Student: The target is a DUF559 domain-containing protein from Bifidobacterium: MRLVLWPGPQNHVSAYPGRLRCTDPVTTWAMHANRLEDEELVVLGDSMMRRNGRLKRAGLEDFQLYVDRLDDLERYADLKRTRAIRGITKMRRAIRLMREDTDSSQETRTRIALMRYGLPCPEVNHPIRIGRSSQMFLADMAYPDLKVIVEYDGRHHASQWLADIKRREALEDEGWLYVQVTAENLADESSQEMLAERVAQRMSRHSAKPVKLRDRMIVREIVDGRRKHG

The starting minibinder is: MTITVVPDEEGKNFSLAVVFKDKNGDFHFLQYFAQADSFEELLEFVKELAKEIAEEYGIEISEEPEIEEDEDGEYYFIDFN

Here is the predicted structure of the unmutated complex.
């Protein structure tokens, strides 16, 4: 056996599963659609669109074009009696929740947790000018109209703690309300609800009406938006 | 860890896509290209690759993966969970 390793990213070649090369990220994501839970499909998709340019393998348009092509192939398959492509509806739902430029999968899981309780989708990777500096703080998630920041912090480190405090104080001096998220806040449904309530309370301080949570939704309910499941 | 394997039309060139979660729950996506005379020969490489990745990231994988072939025989899922 001759072994040739290709450790770099491939060219953005989309492939129909079954006959074409499918090492590209969008095709791989599609091939996992029927094997992953709805949320994890969103998380996988976001992981292929990282803010870090070395890790950014695709954009939302690439996913949309691929799924549109699968829809076309599915219609052709009905006419030619070939096999249906599994998971297309699931893929379309996932794309509606996927966002470019996250820095970690836990940011995506945080974003979804907030939306499960009826909060609007926050802006991802939102730039904020601090003071007179030309330097921007990039917030993991933000509700800019209400000046609320939601930051996922997977670890505290002693040398970083003081810098984090100073940055948070500067943001608060500019009128931003800050919510810090850790893995504990995401550990179960009860913890996620408590997190969503903390965010809603911050939003309510800058809103004309109190921001209220809804009963926890599944991914389909978040996307479809027009129907409640009780 | 799941490794998706797509053979070319001749069954001698294989595209490998590795998807796994690290200890922090972050997804990783790695790509490889391999030549082999058969899938059976490729499978031994895939097992060694999975072990190397697992050691690097400090995750556990099964010794004997489950292999699923798609309905048309066009690709494989090799599951080390």
């Amino acid at each position: 056996m001759r072994l040739v390793l290709w450790p770099g990213p491939q060219n953005h070649v989309s492939a129909y599963p079954g006959r074409l090369r499918c090492t590209d990220p969008v095709t791989t994501w599609a091939m996992h659609a029927n094997r992953l839970e709805d949320e994890e499909l969103v998380v996988l998709g976001d992981s292929m669109m990282r803010r870090n340019g070395r890790l950014k393998r695709a954009g939302l348009e690439d996913f949309q074009l691929y799924v549109d092509r699968l829809d076309d192939l599915e219609r052709y398959a009905d006419l030619k009696r070939t096999r249906a492509i599994r998971g297309i509806t699931k893929m379309r739902r996932a794309i509606r929740l996927m966002r470019e430029d996250t820095d970690s999968s836990q940011e995506t899981r945080t974003r979804i947790a907030l939306m499960r309780y009826g909060l609007p989708c926050p802006e991802v990777n939102h730039p904020i000018r601090i003071g007179r500096s030309s330097q921007m703080f990039l917030a993991d998630m933000a509700y800019p109209d209400l000046k609320v920041i939601v930051e996922y912090d997977g670890r505290h480190h002693a040398s970083q703690w003081l810098a984090d405090i100073k940055r948070r104080e500067a943001l608060e001096d500019e009128g931003w309300l800050y919510v810090q998220v850790t893995a504990e806040n995401l550990a179960d449904e009860s913890s996620q609800e408590m997190l969503a309530e903390r965010v809603a309370q911050r939003m309510s301080r800058h809103s004309a009406k109190p921001v209220k949570l809804r009963d926890r939704m599944i991914v389909r309910e978040i996307v479809d938006g027009r129907r409640k499941h009780g | 860890m799941t490794i998706t394997v797509v053979p070319d039309e001749e069954g001698k060139n294989f595209s490998l896509a590795v998807v796994f979660k690290d200890k922090n729950g972050d997804f990783h996506f790695l790509q490889y290209f391999a030549q082999a005379d058969s899938f059976e020969e490729l499978l031994e490489f895939v097992k060694e690759l999975a072990k190397e990745i697992a050691e690097e990231y400090g995750i556990e994988i099964s010794e004997e993966p489950e292999i699923e072939e798609d309905e048309d025989g066009e690709y494989y899922f090799i599951d080390f969970n």

Tutor: Every structure and effect on binding here is a prediction, presumably a reasonable guess, but never a measurement.

Student: What does the binder swap Q31Y, in the third strand, do?

Tutor: It underperforms the starting design by a wide margin in silico. Q31 hydrogen-bonds to the target's R57 and T23 backbone. With tyrosine, no reliable binding arrangement emerges, perhaps because a rigid ring cannot reproduce the flexible amide's bonds.

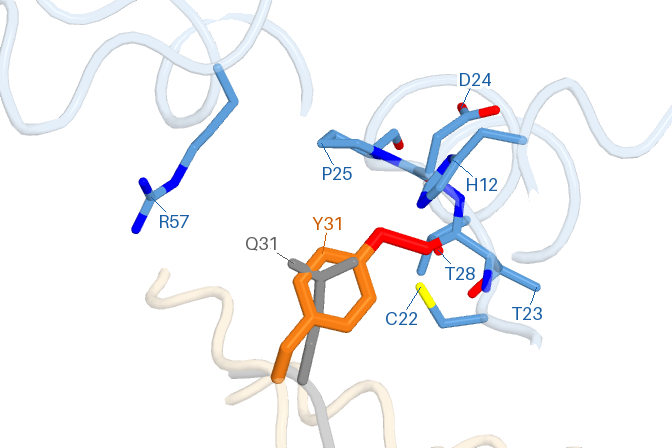
Q31Y near the target's T23 and R57, with the old side chain gray, the new one orange and target residues blue. Here and below, any dashes link polar atoms that lie close in one sampled model; some don't hold up in repeat predictions, and the text doesn't count them.

Student: And Q31R?

Tutor: That is computed to be unfavorable. Arginine rests against the target's W6, and binder D72 reaches target R83, but glutamine's hydrogen bonds are gone. A positive charge is probably a poor partner for the target's R57. We keep Q31.

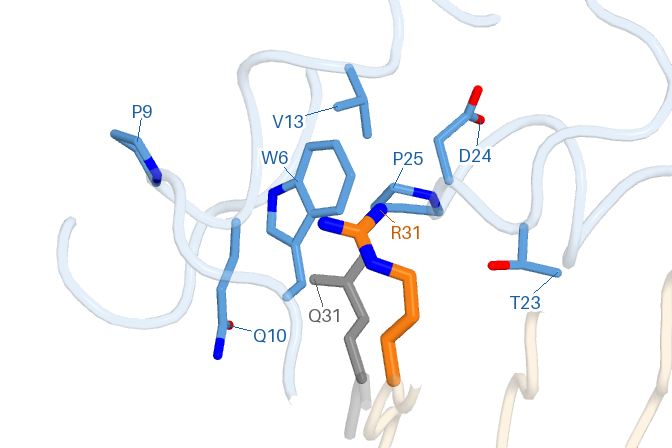
Q31R with the target's W6, T23 and P25.

Student: What about G25E together with F27Y, in the same strand?

Tutor: The pair outperforms the start in silico and becomes the running best. Position 25 keeps its backbone hydrogen bond to the target's R109. Y27 preserves phenylalanine's contacts with target V43, L44 and S105, while adding packing and a hydrogen bond with target E40. A hydroxyl plausibly suits this acidic edge of a hydrophobic patch, though neither swap can be credited alone.

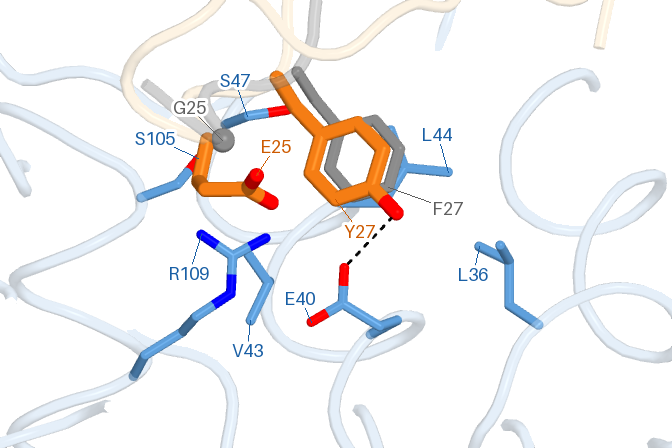
G25E and F27Y with the target's E40, V43, L44 and R109.

Student: How does E9D, in a binder loop, fare?

Tutor: It is computed to be neutral, so E9 stays. Glutamate has no lasting contact with the target, and the shorter aspartate only grazes its R21.

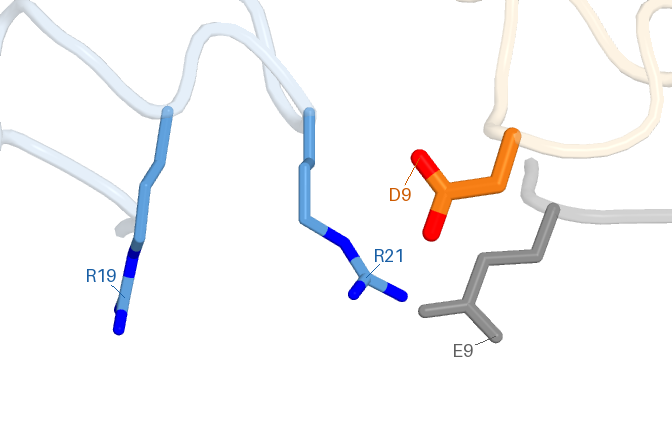
E9D beside the target's R19 and R21.

Student: Back in the third strand, what does D26L do?

Tutor: It is computed to be strongly unfavorable. D26 lies against the target's S104 and S105 and hydrogen-bonds to the S105 backbone. Leucine's side chain cannot make that bond, which may be why the mutant finds no dependable placement on the target.

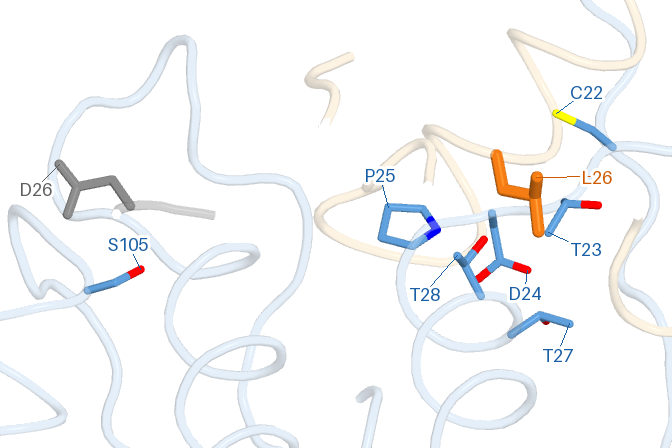
D26L laid onto the earlier design's pose, with the target's D24, P25 and S105.

Student: And S15G, in the second strand?

Tutor: This mutant outperforms the running best in silico and replaces it. Serine only brushes the target's R21 and T23, whereas glycine forms a backbone-to-backbone hydrogen bond with R21. Removing the side chain probably lets the strands draw closer. Binder T2, N13 and Q31 gain contacts with target H32, L20 and C22 respectively, although binder T4 and F77 ease away from target M31, and binder A17 from target T23.

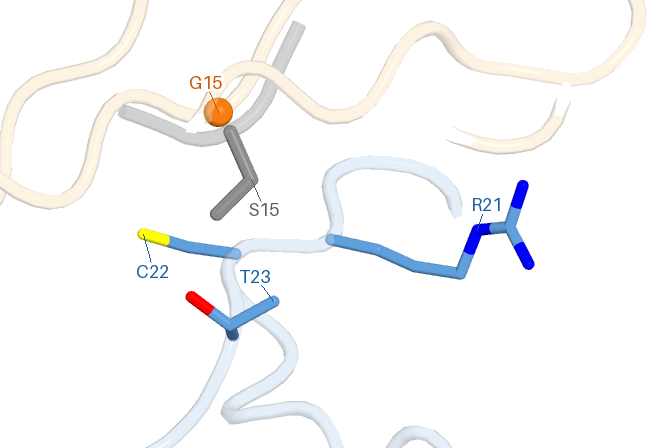
S15G alongside the target's R21, C22 and T23.

Student: What happens with the loop swap Y75H?

Tutor: It underperforms in silico. In the running best, Y75 sits against the target's W6 and M31 and hydrogen-bonds to the W6 backbone. Histidine retains only M31, suggesting that tyrosine's length and hydroxyl are needed to reach W6.

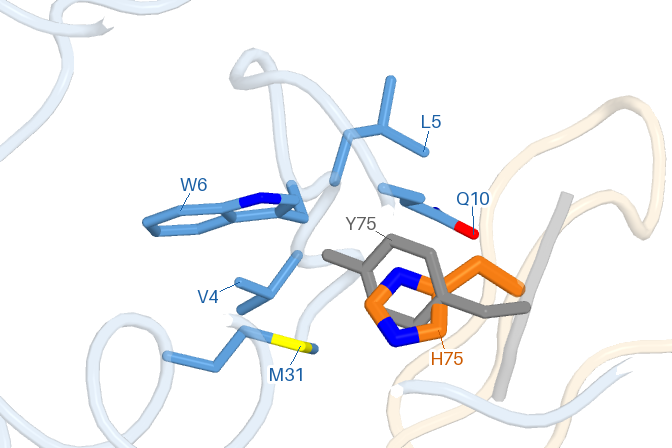
Y75H with the target's W6 and M31.

Student: Suppose D26R is combined with E68Y, in the fourth strand?

Tutor: Together they are computed to be highly unfavorable. R26 touches the target's S105 and Q106 but loses the hydrogen bond to the S105 backbone. Y68 gives up glutamate's salt bridge to target R35 and its contact with target V4. Both swaps remove an acid that had a polar partner, and either could be responsible.

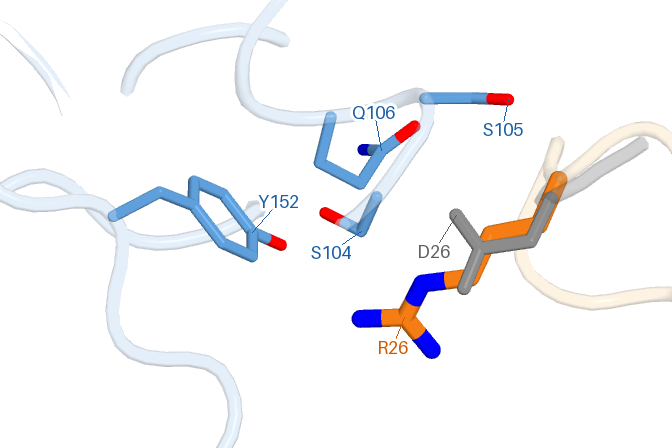
D26R with the target's S104, S105 and Q106.

Student: What about G15N with Y75D?

Tutor: This mutant falls far short of the running best in silico. N15 hydrogen-bonds to the target's R21 backbone and touches its T23, but the direct bond between backbones disappears. D75 keeps target M31 and loses target W6. The binder also settles differently, shedding contacts with the target's H32, L20 and S105 while gaining others. Added bulk at 15 and lost reach at 75 may both contribute.

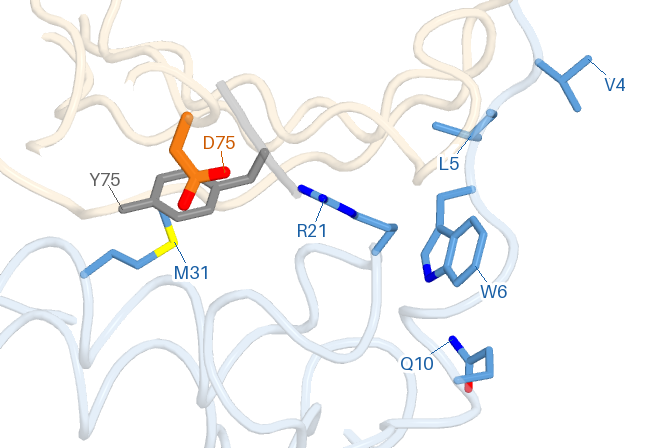
Y75D with the target's W6 and M31.

Student: How does T4I do, in the first strand?

Tutor: It is computed to be favorable, and we carry it forward. Threonine merely skims the target's T23, T28 and M31, while isoleucine nestles against T28 and M31. It keeps the branched shape that suits a strand, and its extra nonpolar bulk probably fits this helix face better.

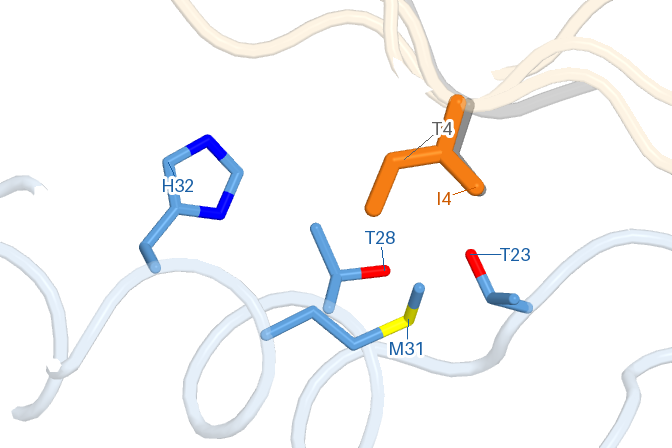
T4I facing the target's T28, M31 and H32.

Student: And E25Q?

Tutor: It performs on a par with the running best in silico, so E25 remains. Both residues bond to the target's R109 through their own backbone, and the negative charge seems dispensable.

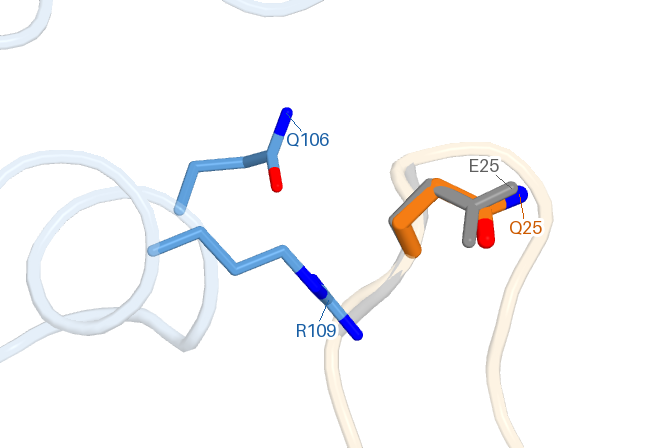
E25Q near the target's Q106 and R109.

Student: What does the loop swap E74P do?

Tutor: Proline is computed to be unfavorable. E74 only lightly meets the target's Q10 and R21, and P74 makes no persistent contact. So small a loss hardly explains the result. Proline may constrain the loop that holds the binder's Y75.

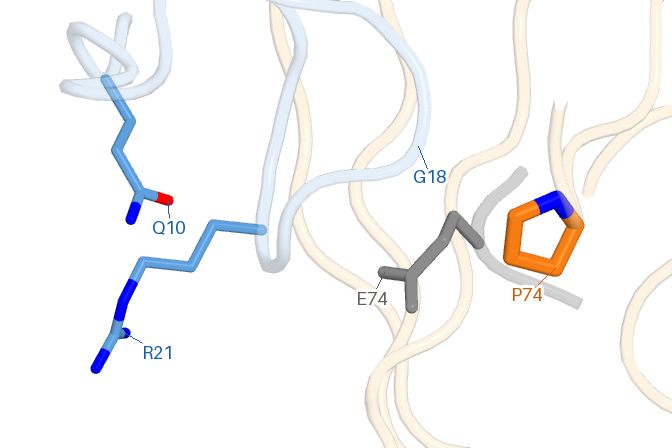
E74P near the target's Q10 and R21.

Student: What if G15S restores the original serine?

Tutor: The reversal underperforms in silico. Serine touches the target's C22, but the hydrogen bond between the binder's backbone and that of target R21 is lost. This supports the idea that even a small side chain holds the strands apart.

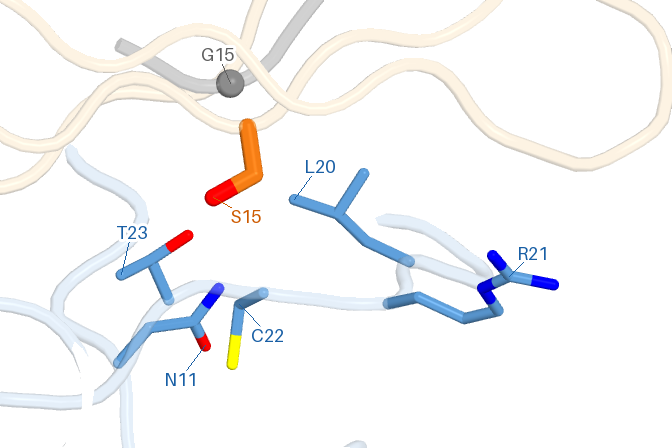
G15S alongside the target's R21, C22 and T23.

Student: How about D26E with Y27W?

Tutor: The combination is computed to be unfavorable. E26 still bonds to the target's S105 and adds a salt bridge to its R50. W27 keeps the bonds to target E40 and S105, stays against V43 and L44, and reaches L36. These contacts don't explain the decline. The larger side chains might fit with strain, but we cannot tell which swap is costly.

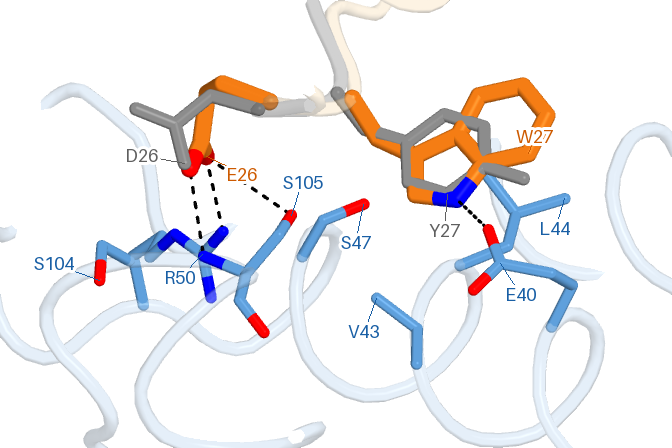
D26E and Y27W with the target's E40, V43, L44, R50 and S105.

Student: And E74D?

Tutor: It makes no appreciable difference in silico, and E74 stays. Aspartate just brushes the target's Q10 and no longer reaches its R21, while binder Y76 settles against target M1. Glutamate's exact reach seems unimportant here.

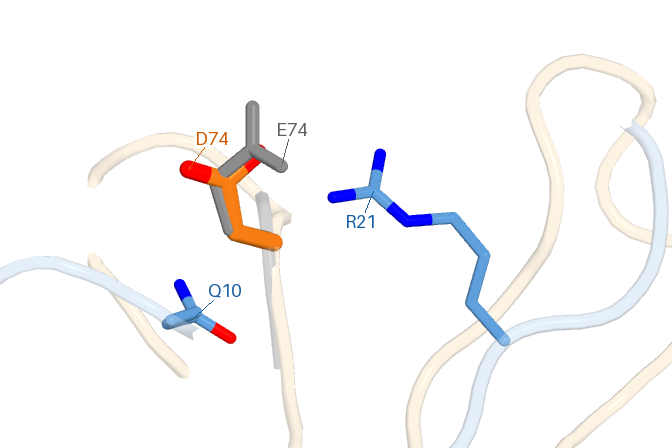
E74D near the target's Q10 and R21.

Student: What comes of N13Y, in the second strand?

Tutor: It is computed to be neutral and is not adopted. Asparagine and tyrosine both lean on the target's L20, and the larger ring finds no additional partner.

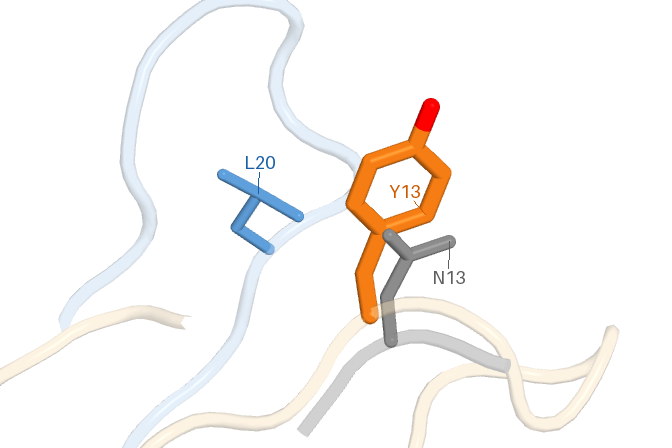
N13Y beside the target's L20.

Student: And Y76F, in the fifth strand?

Tutor: The mutant roughly ties with the running best in silico, so we keep Y76. Phenylalanine makes fuller contact with the target's M1 than tyrosine does, but this contact at the tip of the chain appears to add little.

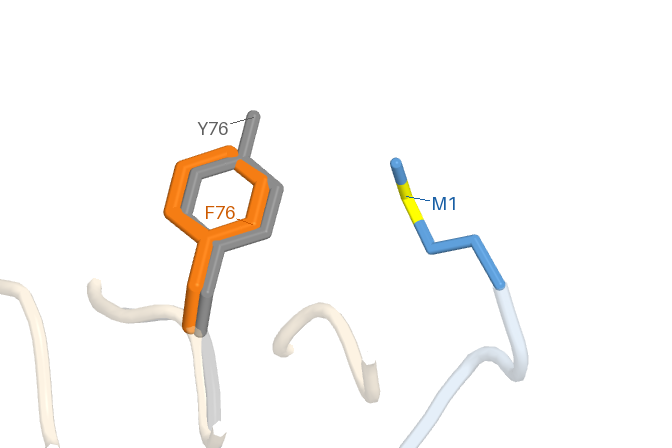
Y76F beside the target's M1.

Student: What about F33Y, in the third strand?

Tutor: It is computed to be about equivalent, leaving F33 in place. Phenylalanine lies against the target's A15, L20 and C22, whereas tyrosine keeps only L20. Elsewhere, binder D70 gains a hydrogen bond to the target's W6 backbone, which may offset the loss.

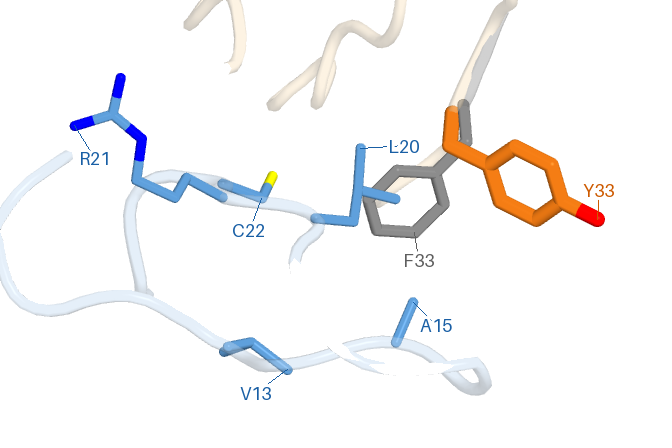
F33Y with the target's A15, L20 and C22.

Student: Which design is best overall?

Tutor: The one carrying T4I, S15G, G25E and F27Y. It greatly outperforms the start in silico, and its interface is predicted with confidence.

Its sequence is: MTIIVVPDEEGKNFGLAVVFKDKNEDYHFLQYFAQADSFEELLEFVKELAKEIAEEYGIEISEEPEIEEDEDGEYYFIDFN

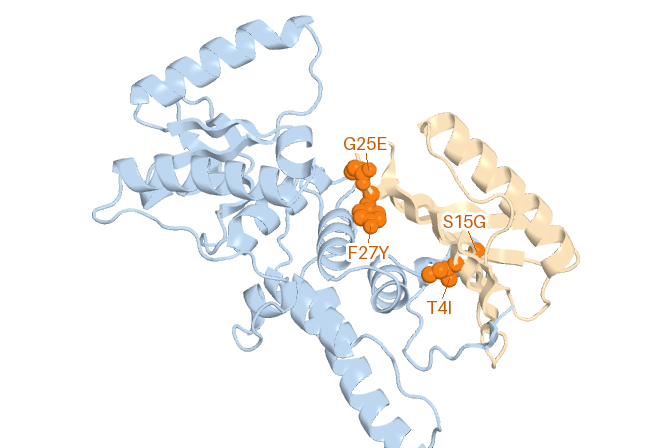
The final complex, with the target pale blue, the binder pale orange and side chains that differ from the start as orange spheres.

Student: So what does this target want from a binder?

Tutor: The predictions favor close backbone pairing supported by nonpolar packing. Glycine at binder position 15 allows a bond to the target's R21 backbone, and binder residues 67, 69 and 71 pair with the backbone of target R2 and V4. The target's helix face at T28, M31 and H32 suits hydrophobic side chains, supplied by binder I4, V19, F29 and F77.

They also favor well-placed polar groups: tyrosine at 27 for the target's E40, V43 and L44, tyrosine at 75 for its W6 and M31, glutamine at 31 for its T23 and R57, and aspartate at 26 for its S105 backbone. Binder K21 and E68 form salt bridges with target E40 and R35, though neither was changed alone.

Binder positions 9, 13, 25, 33, 74 and 76 tolerate some substitution without a predicted gain. The computed outcomes argue against a side chain at 15, leucine at 26, tyrosine or arginine at 31, proline at 74, and shorter residues at 75.